# Mutating an antibody Fv against a CDGSH iron-binding domain

The target was an iron-binding zinc finger CDGSH type domain-containing protein from Bacteroidota.

Target sequence: MEEKELNKTSATQIIVANNGPLKIKGNLEIQLASGEIVKKEGTTGFCRCGVSENKPFCDGSHRKIDFVG

Starting Fv, with heavy (HC) and light (LC) chains each numbered sequentially: VH: QVQLQQSGPGLVKPSQTLSLTCGISGDSITNRKYAWNWLRQSPSRGLEWLGRTLYLGSWGNDYAVSMKSRITINPDTSRNQFSLQLNSVTPEDTAVYYCARAVMNYEDGDESYLDVWGRGTLVTVSS VL: QSVLTQPPSASGTPGQRVTISCSGSSSNIDLDNLNWYQQVPGKPPKLLIYYNNKRPSGVSDRFSGSKSGTSASLAISGLQSEDEADYYCEALELRDNDWVFGGGTKLTVL

The two are predicted to dock like this:
């Protein structure tokens, strides 16, 4: 099976919001740096701006620094 | 109980600025759980989200892509209210305008839902 | 260009179950966190369902939401005359953070 055909229908969808978080759709199991496991469903937003107080997750803080990306 | 009370003129001439105000009772405009939105509804365009303001230790705004060049939403913490300014209006901006409170979920990709709505203000743009 | 599409009308008789669909034109439309609003004529919209299947306090359990593939559905069981209203879906366009509404469905109770 060609790699492009495999990726067409089975790829994990990631959407990078303009000037905002990286968004991942789907069921996620996230191991935090502490070792704690967090489970998420639906759409999850991850910090790209570096200033979230709830890392690795978005908390809206990209607005506070007028993040560009 | 949170309530939203809208005020502003119902008639605006083409090329001028539409201005509306939404007062908040029962909660603070600086409550970090919420964002404060403007929307409009017309027969030709249906319901449209225009933008919002929100407080996260400093003020931020989100505007609909189609509205960014003409819209400003300003909070007023001392009066616990927020305003809409829409510049250079045309008859296509005739609509019922709503303010609404959103419950924010930042972790879920800036998702939200509008749990409290104002009563609406009909604004007619006509010469 | 992302669009939410609803049927313009739906109808049922008292006691029936009616469904109203809402479909997105693009994978950038977040159907996993789609909201539903009810609008009785002459009144503002009222939140009915949030995040696809959650009911706010005070909304009857006759209303439920679900999602399958690229389509979301609002179901109304035990249809009553006061359910006659317009129904709107709403979702986020994830790349540009634009909130989008469906065109609305006018529900008639016969």
């Amino acid at each position: 099976m060609e790699e492009k055909e495999l990726n067409k229908t089975s790829a994990t969808q990631i959407i990078v919001a303009n000037n905002g978080p990286l968004k991942i759709k789907g069921n996620l199991e996230i191991q935090l740096a502490s070792g704690e496991i967090v489970k998420k469903e639906g759409t999850t937003g991850f910090c790209r701006c570096g200033v979230s107080e709830n890392k690795p997750f978005c908390d809206g803080s990209h607005r506070k620094i007028d993040f560009v990306g | 109980q949170v309530q939203l009370q809208q005020s502003g003129p119902g008639l605006v001439k083409p090329s001028q600025t539409l201005s509306l105000t939404c007062g908040i009772s029962g909660d603070s405009i600086t409550n970090r759980k919420y964002a404060w939105n403007w929307l409009r509804q017309s027969p030709s365009r249906g319901l449209e989200w225009l933008g919002r303001t929100l407080y996260l230790g400093s003020w931020g705004n989100d505007y609909a892509v189609s509205m960014k060049s003409r819209i400003t939403i300003n909070p007023d913490t001392s009066r616990n209210q927020f305003s809409l300014q829409l510049n250079s209006v045309t008859p296509e901006d005739t609509a019922v305008y709503y303010c609404a409170r959103a419950v924010m979920n930042y972790e879920d990709g800036d998702e939200s839902y509008l749990d409290v709505w104002g009563r609406g203000t009909l604004v007619t743009v006509s010469s | 260009q992302s669009v939410l599409t609803q049927p313009p009308s739906a109808s049922g008789t008292p006691g029936q179950r009616v469904t109203i669909s809402c479909s997105g034109s693009s994978s950038n439309i977040d159907l996993d966190n789609l909201n539903w609003y009810q609008q009785v004529p002459g009144k503002p919209p009222k939140l009915l369902i949030y995040y696809n299947n959650k009911r706010p306090s005070g909304v009857s359990d006759r209303f439920s939401g679900s999602k399958s593939g690229t389509s979301a559905s609002l179901a109304i069981s035990g249809l009553q005359s006061e359910d006659e209203a317009d129904y709107y879906c709403e979702a986020l366009e994830l790349r540009d953070n634009d909130w989008v509404f469906g065109g609305g469905t006018k529900l008639t109770v016969l």

Nothing here was measured; every structure and effect is a prediction.

## Trial 1

HC D108->T, HC G109->D and LC S27->L brought a predicted loss in complex formation. In the baseline, the best design so far, HC D108 had grazed the target around K40, the HC G109 backbone had hydrogen-bonded to target K23, and LC S27 to target Q13 and K25. Leucine lacks serine's hydroxyl, but the variant could not be placed reliably, so the cause stayed open.

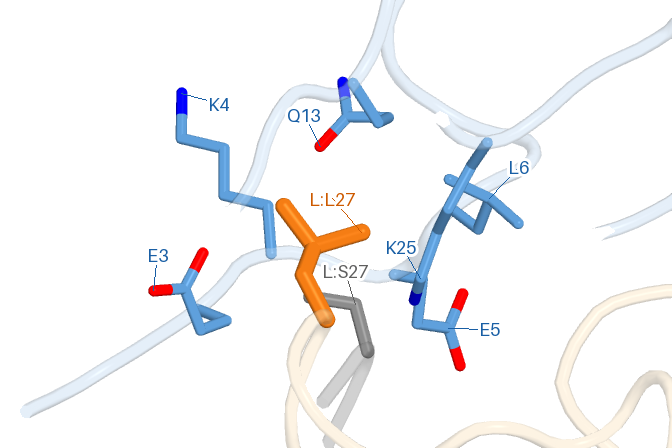
LC S27->L near target Q13 and K25, with the old side chain in gray, the new one in orange and target residues in blue. Dashes in these pictures mark polar contacts in a single prediction; the discussion ignores those that don't recur across predictions.

## Trial 2

HC S58->L, LC D30->T and LC L92->R rendered the modelled binder less potent. LC T30 lost the aspartate's hydrogen bond to target T43, while LC R92 put a positive charge near target R63, a likely repulsion. HC L58, like the serine, only brushed target K64. New salt bridges to target K23 and K25 appeared elsewhere, but LC L94 let go of target K23.

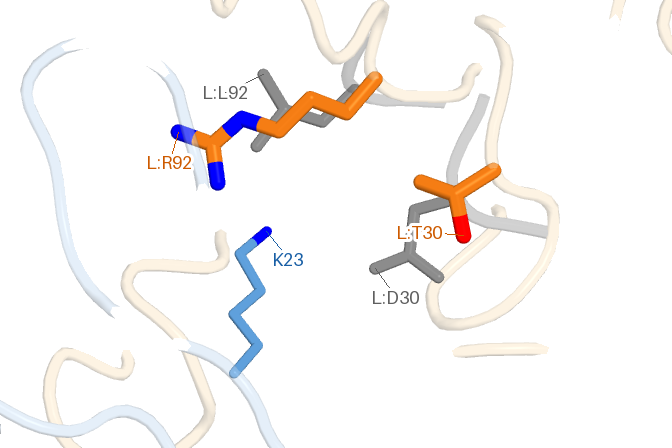
LC D30->T and LC L92->R with target K23, the old binder overlaid on the new pose.

## Trial 3

Predicted binding after HC S58->A, LC D30->E and LC N97->W was much weaker. LC D30 and LC N97 had hydrogen-bonded to target T43 and K23, respectively, whereas HC S58 had made little contact. Larger side chains may have spoiled those polar fits, though there was no dependable pose to check.

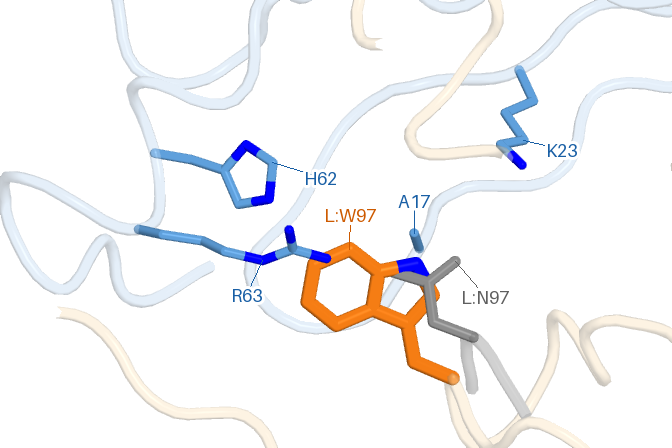
LC N97->W among target A17, K23, H62 and R63.

## Trial 4

For HC Y106->Q, HC D110->Y and LC R95->Q, the computed consequence was a large loss. In CDR-H3, HC Y106 had rested against target D59 and G60, and HC D110 had formed a salt bridge with target R63. LC R95 had bonded backbone to backbone with target N18. Removing the ring and the acid plausibly hurt, but the new complex was too uncertain to interpret.

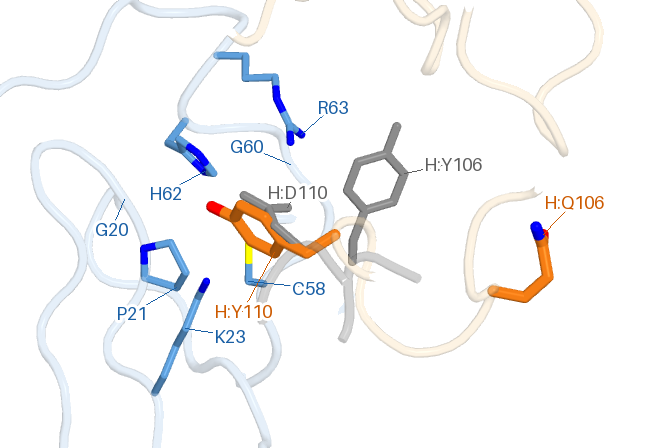
HC D110->Y and HC Y106->Q near target C58, G60 and R63.

## Trial 5

HC L56->V and HC D110->E made the binder more potent in the prediction. The smaller HC V56, in CDR-H2, stayed against target G60 but gave up target K64. HC E110 kept the salt bridge to target R63 and, being one carbon longer, also lay against target C58. HC D108 gained a salt bridge to target K40.

Better seating of the acidic CDR-H3 may explain the gain, though neither mutation was tested alone. Both entered the baseline.

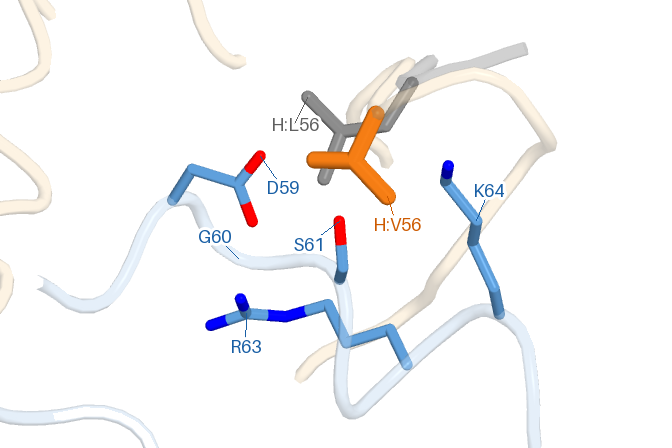
HC L56->V beside target G60, R63 and K64.

## Trial 6

After HC S58->N, LC D30->S and LC D96->I, binding was expected to be weaker. HC N58 made fuller contact with target K64, but LC S30 and LC I96 gave up the aspartates' hydrogen bonds to target T43 and N18, respectively. Serine was perhaps too short, and isoleucine's side chain cannot hydrogen-bond.

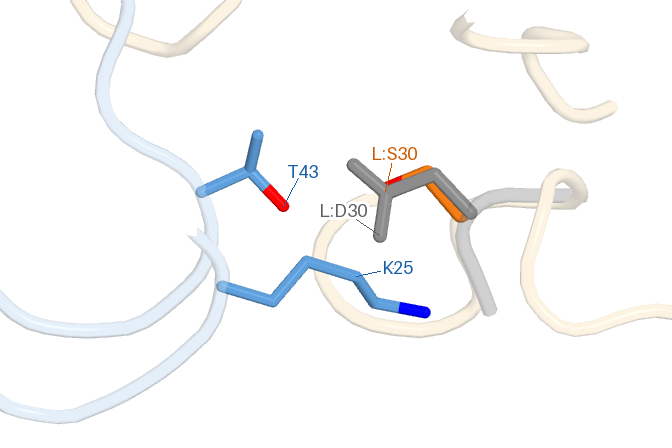
LC D30->S near target K25 and T43.

## Trial 7

HC V56->S and HC E107->I led to a large predicted loss in complex formation. HC V56 had covered target G60. HC E107 had formed a salt bridge with target K40, bonded backbone to backbone with target G45 and leaned on target F57. Isoleucine cannot pair with a lysine's charge, making it the likelier culprit, but no trustworthy pose emerged.

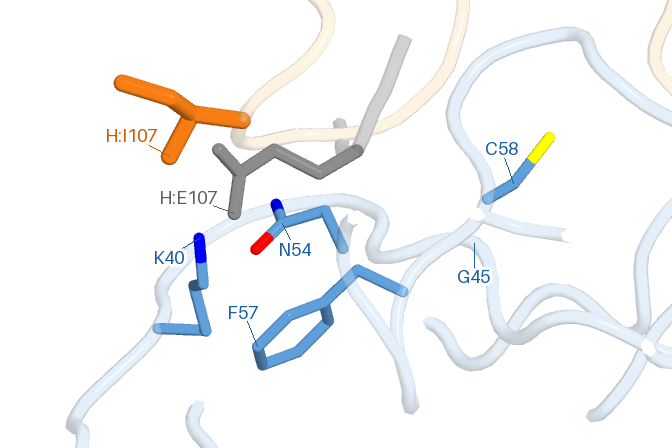
HC E107->I among target K40, G45, N54 and F57.

## Trial 8

HC S58->R, HC W59->F and LC N28->I rendered the modelled binder more potent. Where serine had hardly reached target K64, HC R58 lay along it, hydrogen-bonded to the backbone of target R63 and K64, and formed a salt bridge with target D66. Neither residue at HC 59 held a lasting contact, and LC I28 only skimmed target Q13 and I15.

Arginine's reach and charge offered the clearest explanation, although it was not isolated. All three mutations joined the baseline.

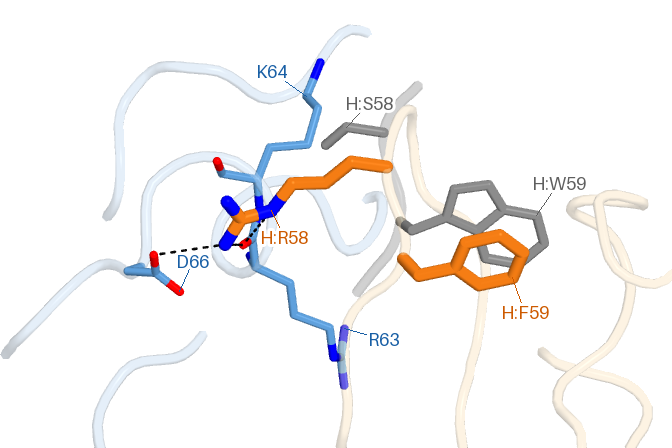
HC S58->R and HC W59->F with target R63, K64 and D66.

## Trial 9

Computed binding after HC L54->G, HC Y106->S and HC G109->L was far weaker. The first two removed side chains that had rested on target R63 and on target D59 and G60. The third added bulk where the glycine backbone had bonded to target K23. Any of these could have mattered, and the variant found no reliable placement.

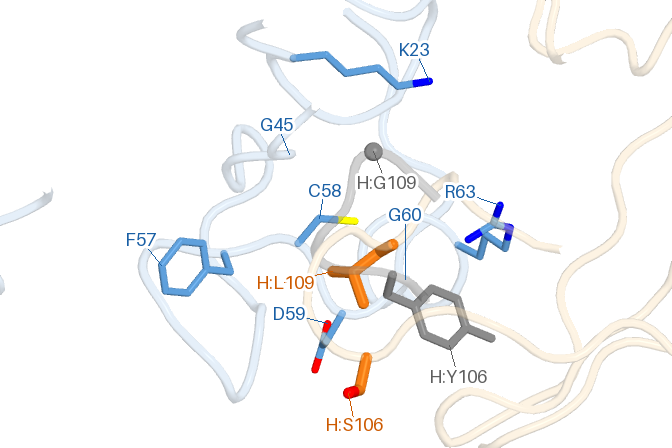
HC G109->L and HC Y106->S near target K23, D59 and G60, the variant overlaid on the earlier design's pose.

## Trial 10

The predicted consequence of HC Y106->S, HC D108->G and LC S27->D was a large loss. HC S106 no longer held target D59 and G60, and HC G108 lost the salt bridge to target K40. LC D27 traded hydrogen bonds with target Q13 for packing against it and a backbone bond to target K25.

The unmutated HC E107 also lost target G45, N54 and F57, suggesting that CDR-H3 had slipped.

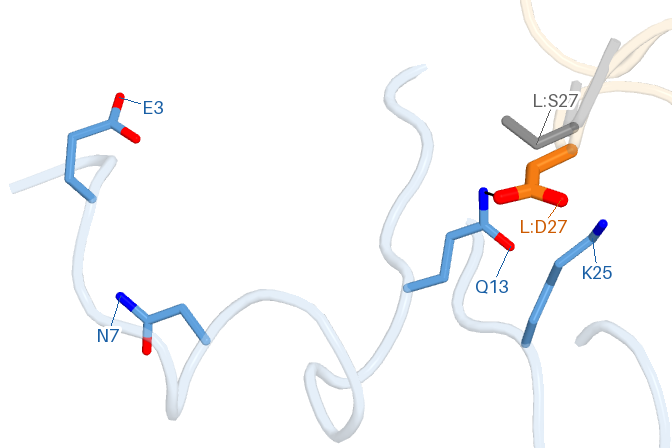
LC S27->D near target Q13 and K25.

## Trial 11

HC G109->Y and LC D30->S left the binder much less potent in the prediction. HC Y109 settled against target D59 and G60 in place of glycine's backbone bond to target K23, and LC S30 again lost the bond to target T43.

Meanwhile HC E107 left target G45 and F57, HC V56 left target G60, and HC R32 approached the like-charged target K64. The new ring seemed to gain its contact at its neighbours' expense.

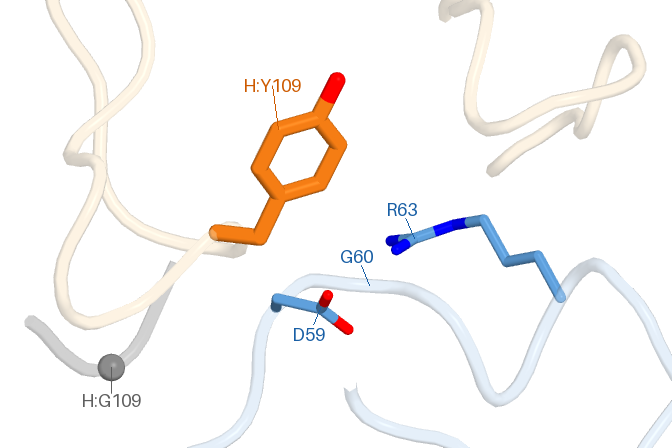
HC G109->Y with target D59, G60 and R63, the old binder overlaid on the new pose.

## Trial 12

Binding after HC V56->L and HC R58->S, both returns to starting residues, was predicted to be weaker. HC L56 kept target G60 and added a backbone hydrogen bond to target K64. HC S58 lost arginine's hydrogen bonds and its salt bridge with target D66. This supported the case for arginine, although the paired reversal could not separate the two positions.

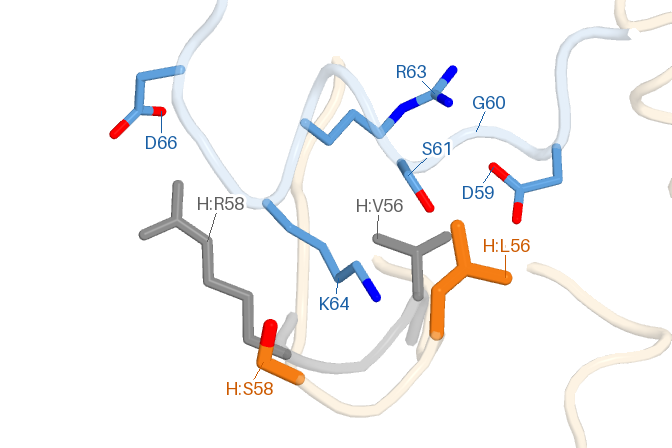
HC V56->L and HC R58->S near target G60, K64 and D66.

## Trial 13

HC R58->Q and HC Y106->R produced a large computed loss in complex formation. HC Q58 kept its packing and hydrogen bond at target K64 but lost target R63 and, being neutral, the salt bridge to target D66. HC R106 only grazed target D59, so an opposite charge apparently did not substitute for the ring. HC E107 again lost target G45, N54 and F57.

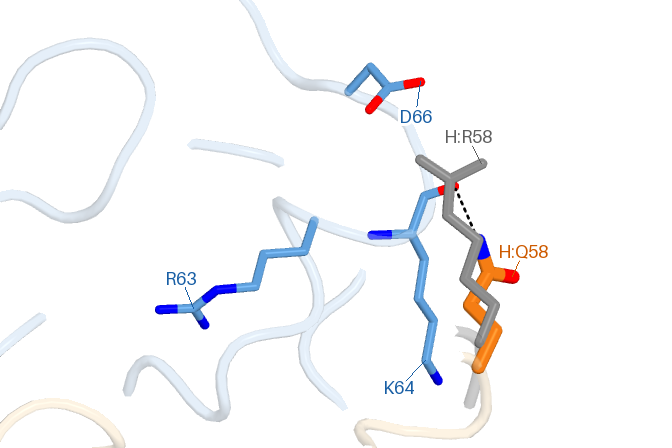
HC R58->Q beside target R63, K64 and D66.

## Trial 14

HC Y106->S and LC I28->L rendered the modelled binder far less potent. LC L28 sat more fully against target I15, and HC V56 and HC G109 picked up contacts around target R63. But HC S106 lost target D59 and G60, and HC E107 shed the same partners as before. With only a mild swap alongside, this was the strongest hint that the tyrosine braced CDR-H3.

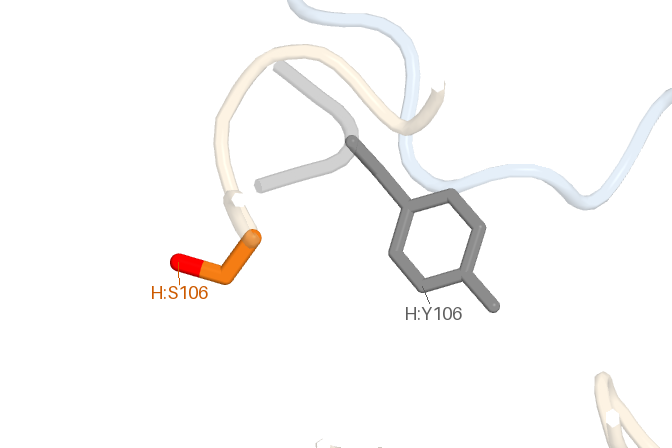
HC Y106->S, the old binder overlaid on the new pose, with no target residue close enough to draw.

## Trial 15

After HC R58->L and HC G109->D, predicted binding was much weaker. HC L58 kept only the packing against target K64. HC D109 replaced glycine's backbone bond with a salt bridge to target K23 and pressed against target K23 and T43, while HC E110 lost target C58. The new charge pair apparently could not offset losing the arginine, a shift in CDR-H3, or both.

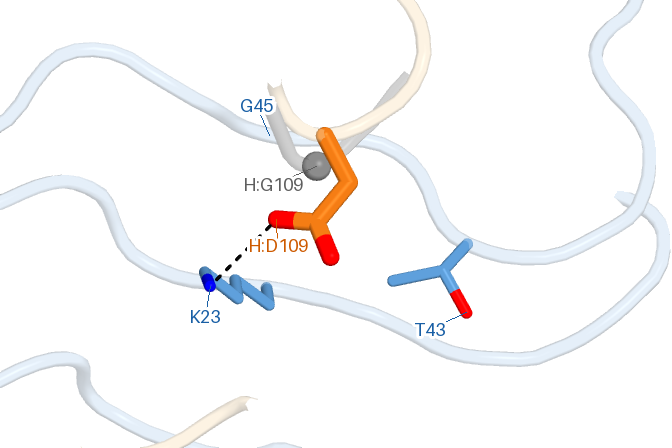
HC G109->D near target K23, T43 and G45.

## The final design

The best design came from trial 8 and carried HC L56->V, HC S58->R, HC W59->F, HC D110->E and LC N28->I. Its predicted binding was far better than the starting Fv's, with moderate confidence in the interface.

Final sequence: VH: QVQLQQSGPGLVKPSQTLSLTCGISGDSITNRKYAWNWLRQSPSRGLEWLGRTLYVGRFGNDYAVSMKSRITINPDTSRNQFSLQLNSVTPEDTAVYYCARAVMNYEDGEESYLDVWGRGTLVTVSS VL: QSVLTQPPSASGTPGQRVTISCSGSSSIIDLDNLNWYQQVPGKPPKLLIYYNNKRPSGVSDRFSGSKSGTSASLAISGLQSEDEADYYCEALELRDNDWVFGGGTKLTVL

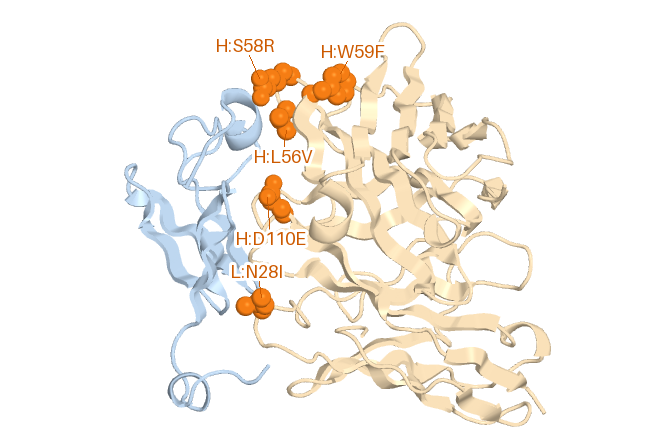
The whole final complex, with the target in pale blue, the binder in pale orange and side chains that differ from the start as orange spheres.

## What the target wants

The predictions favored an acidic CDR-H3, with HC E107 and HC D108 facing target K40 and HC E110 facing target R63. They also favored tyrosine at HC 106 over target D59 and G60, and glycine at HC 109 beside target K23. Every variant replacing either did worse, though always with other mutations present.

In CDR-H2, the favored residues were hydrophobic at HC 54 and HC 56, against target R63 and G60, with arginine at HC 58 reaching target D66 and the nearby backbone. On the light chain, LC S27, D30, D96 and N97 supplied hydrogen bonds to target Q13, T43, N18 and K23, respectively, while LC L94 covered target I15 and its neighbours.

The predictions argued against trading those polar groups for hydrophobic ones, adding positive charge at LC 92 near target R63, or gaining a contact at the cost of HC E107's hold on target G45 and F57.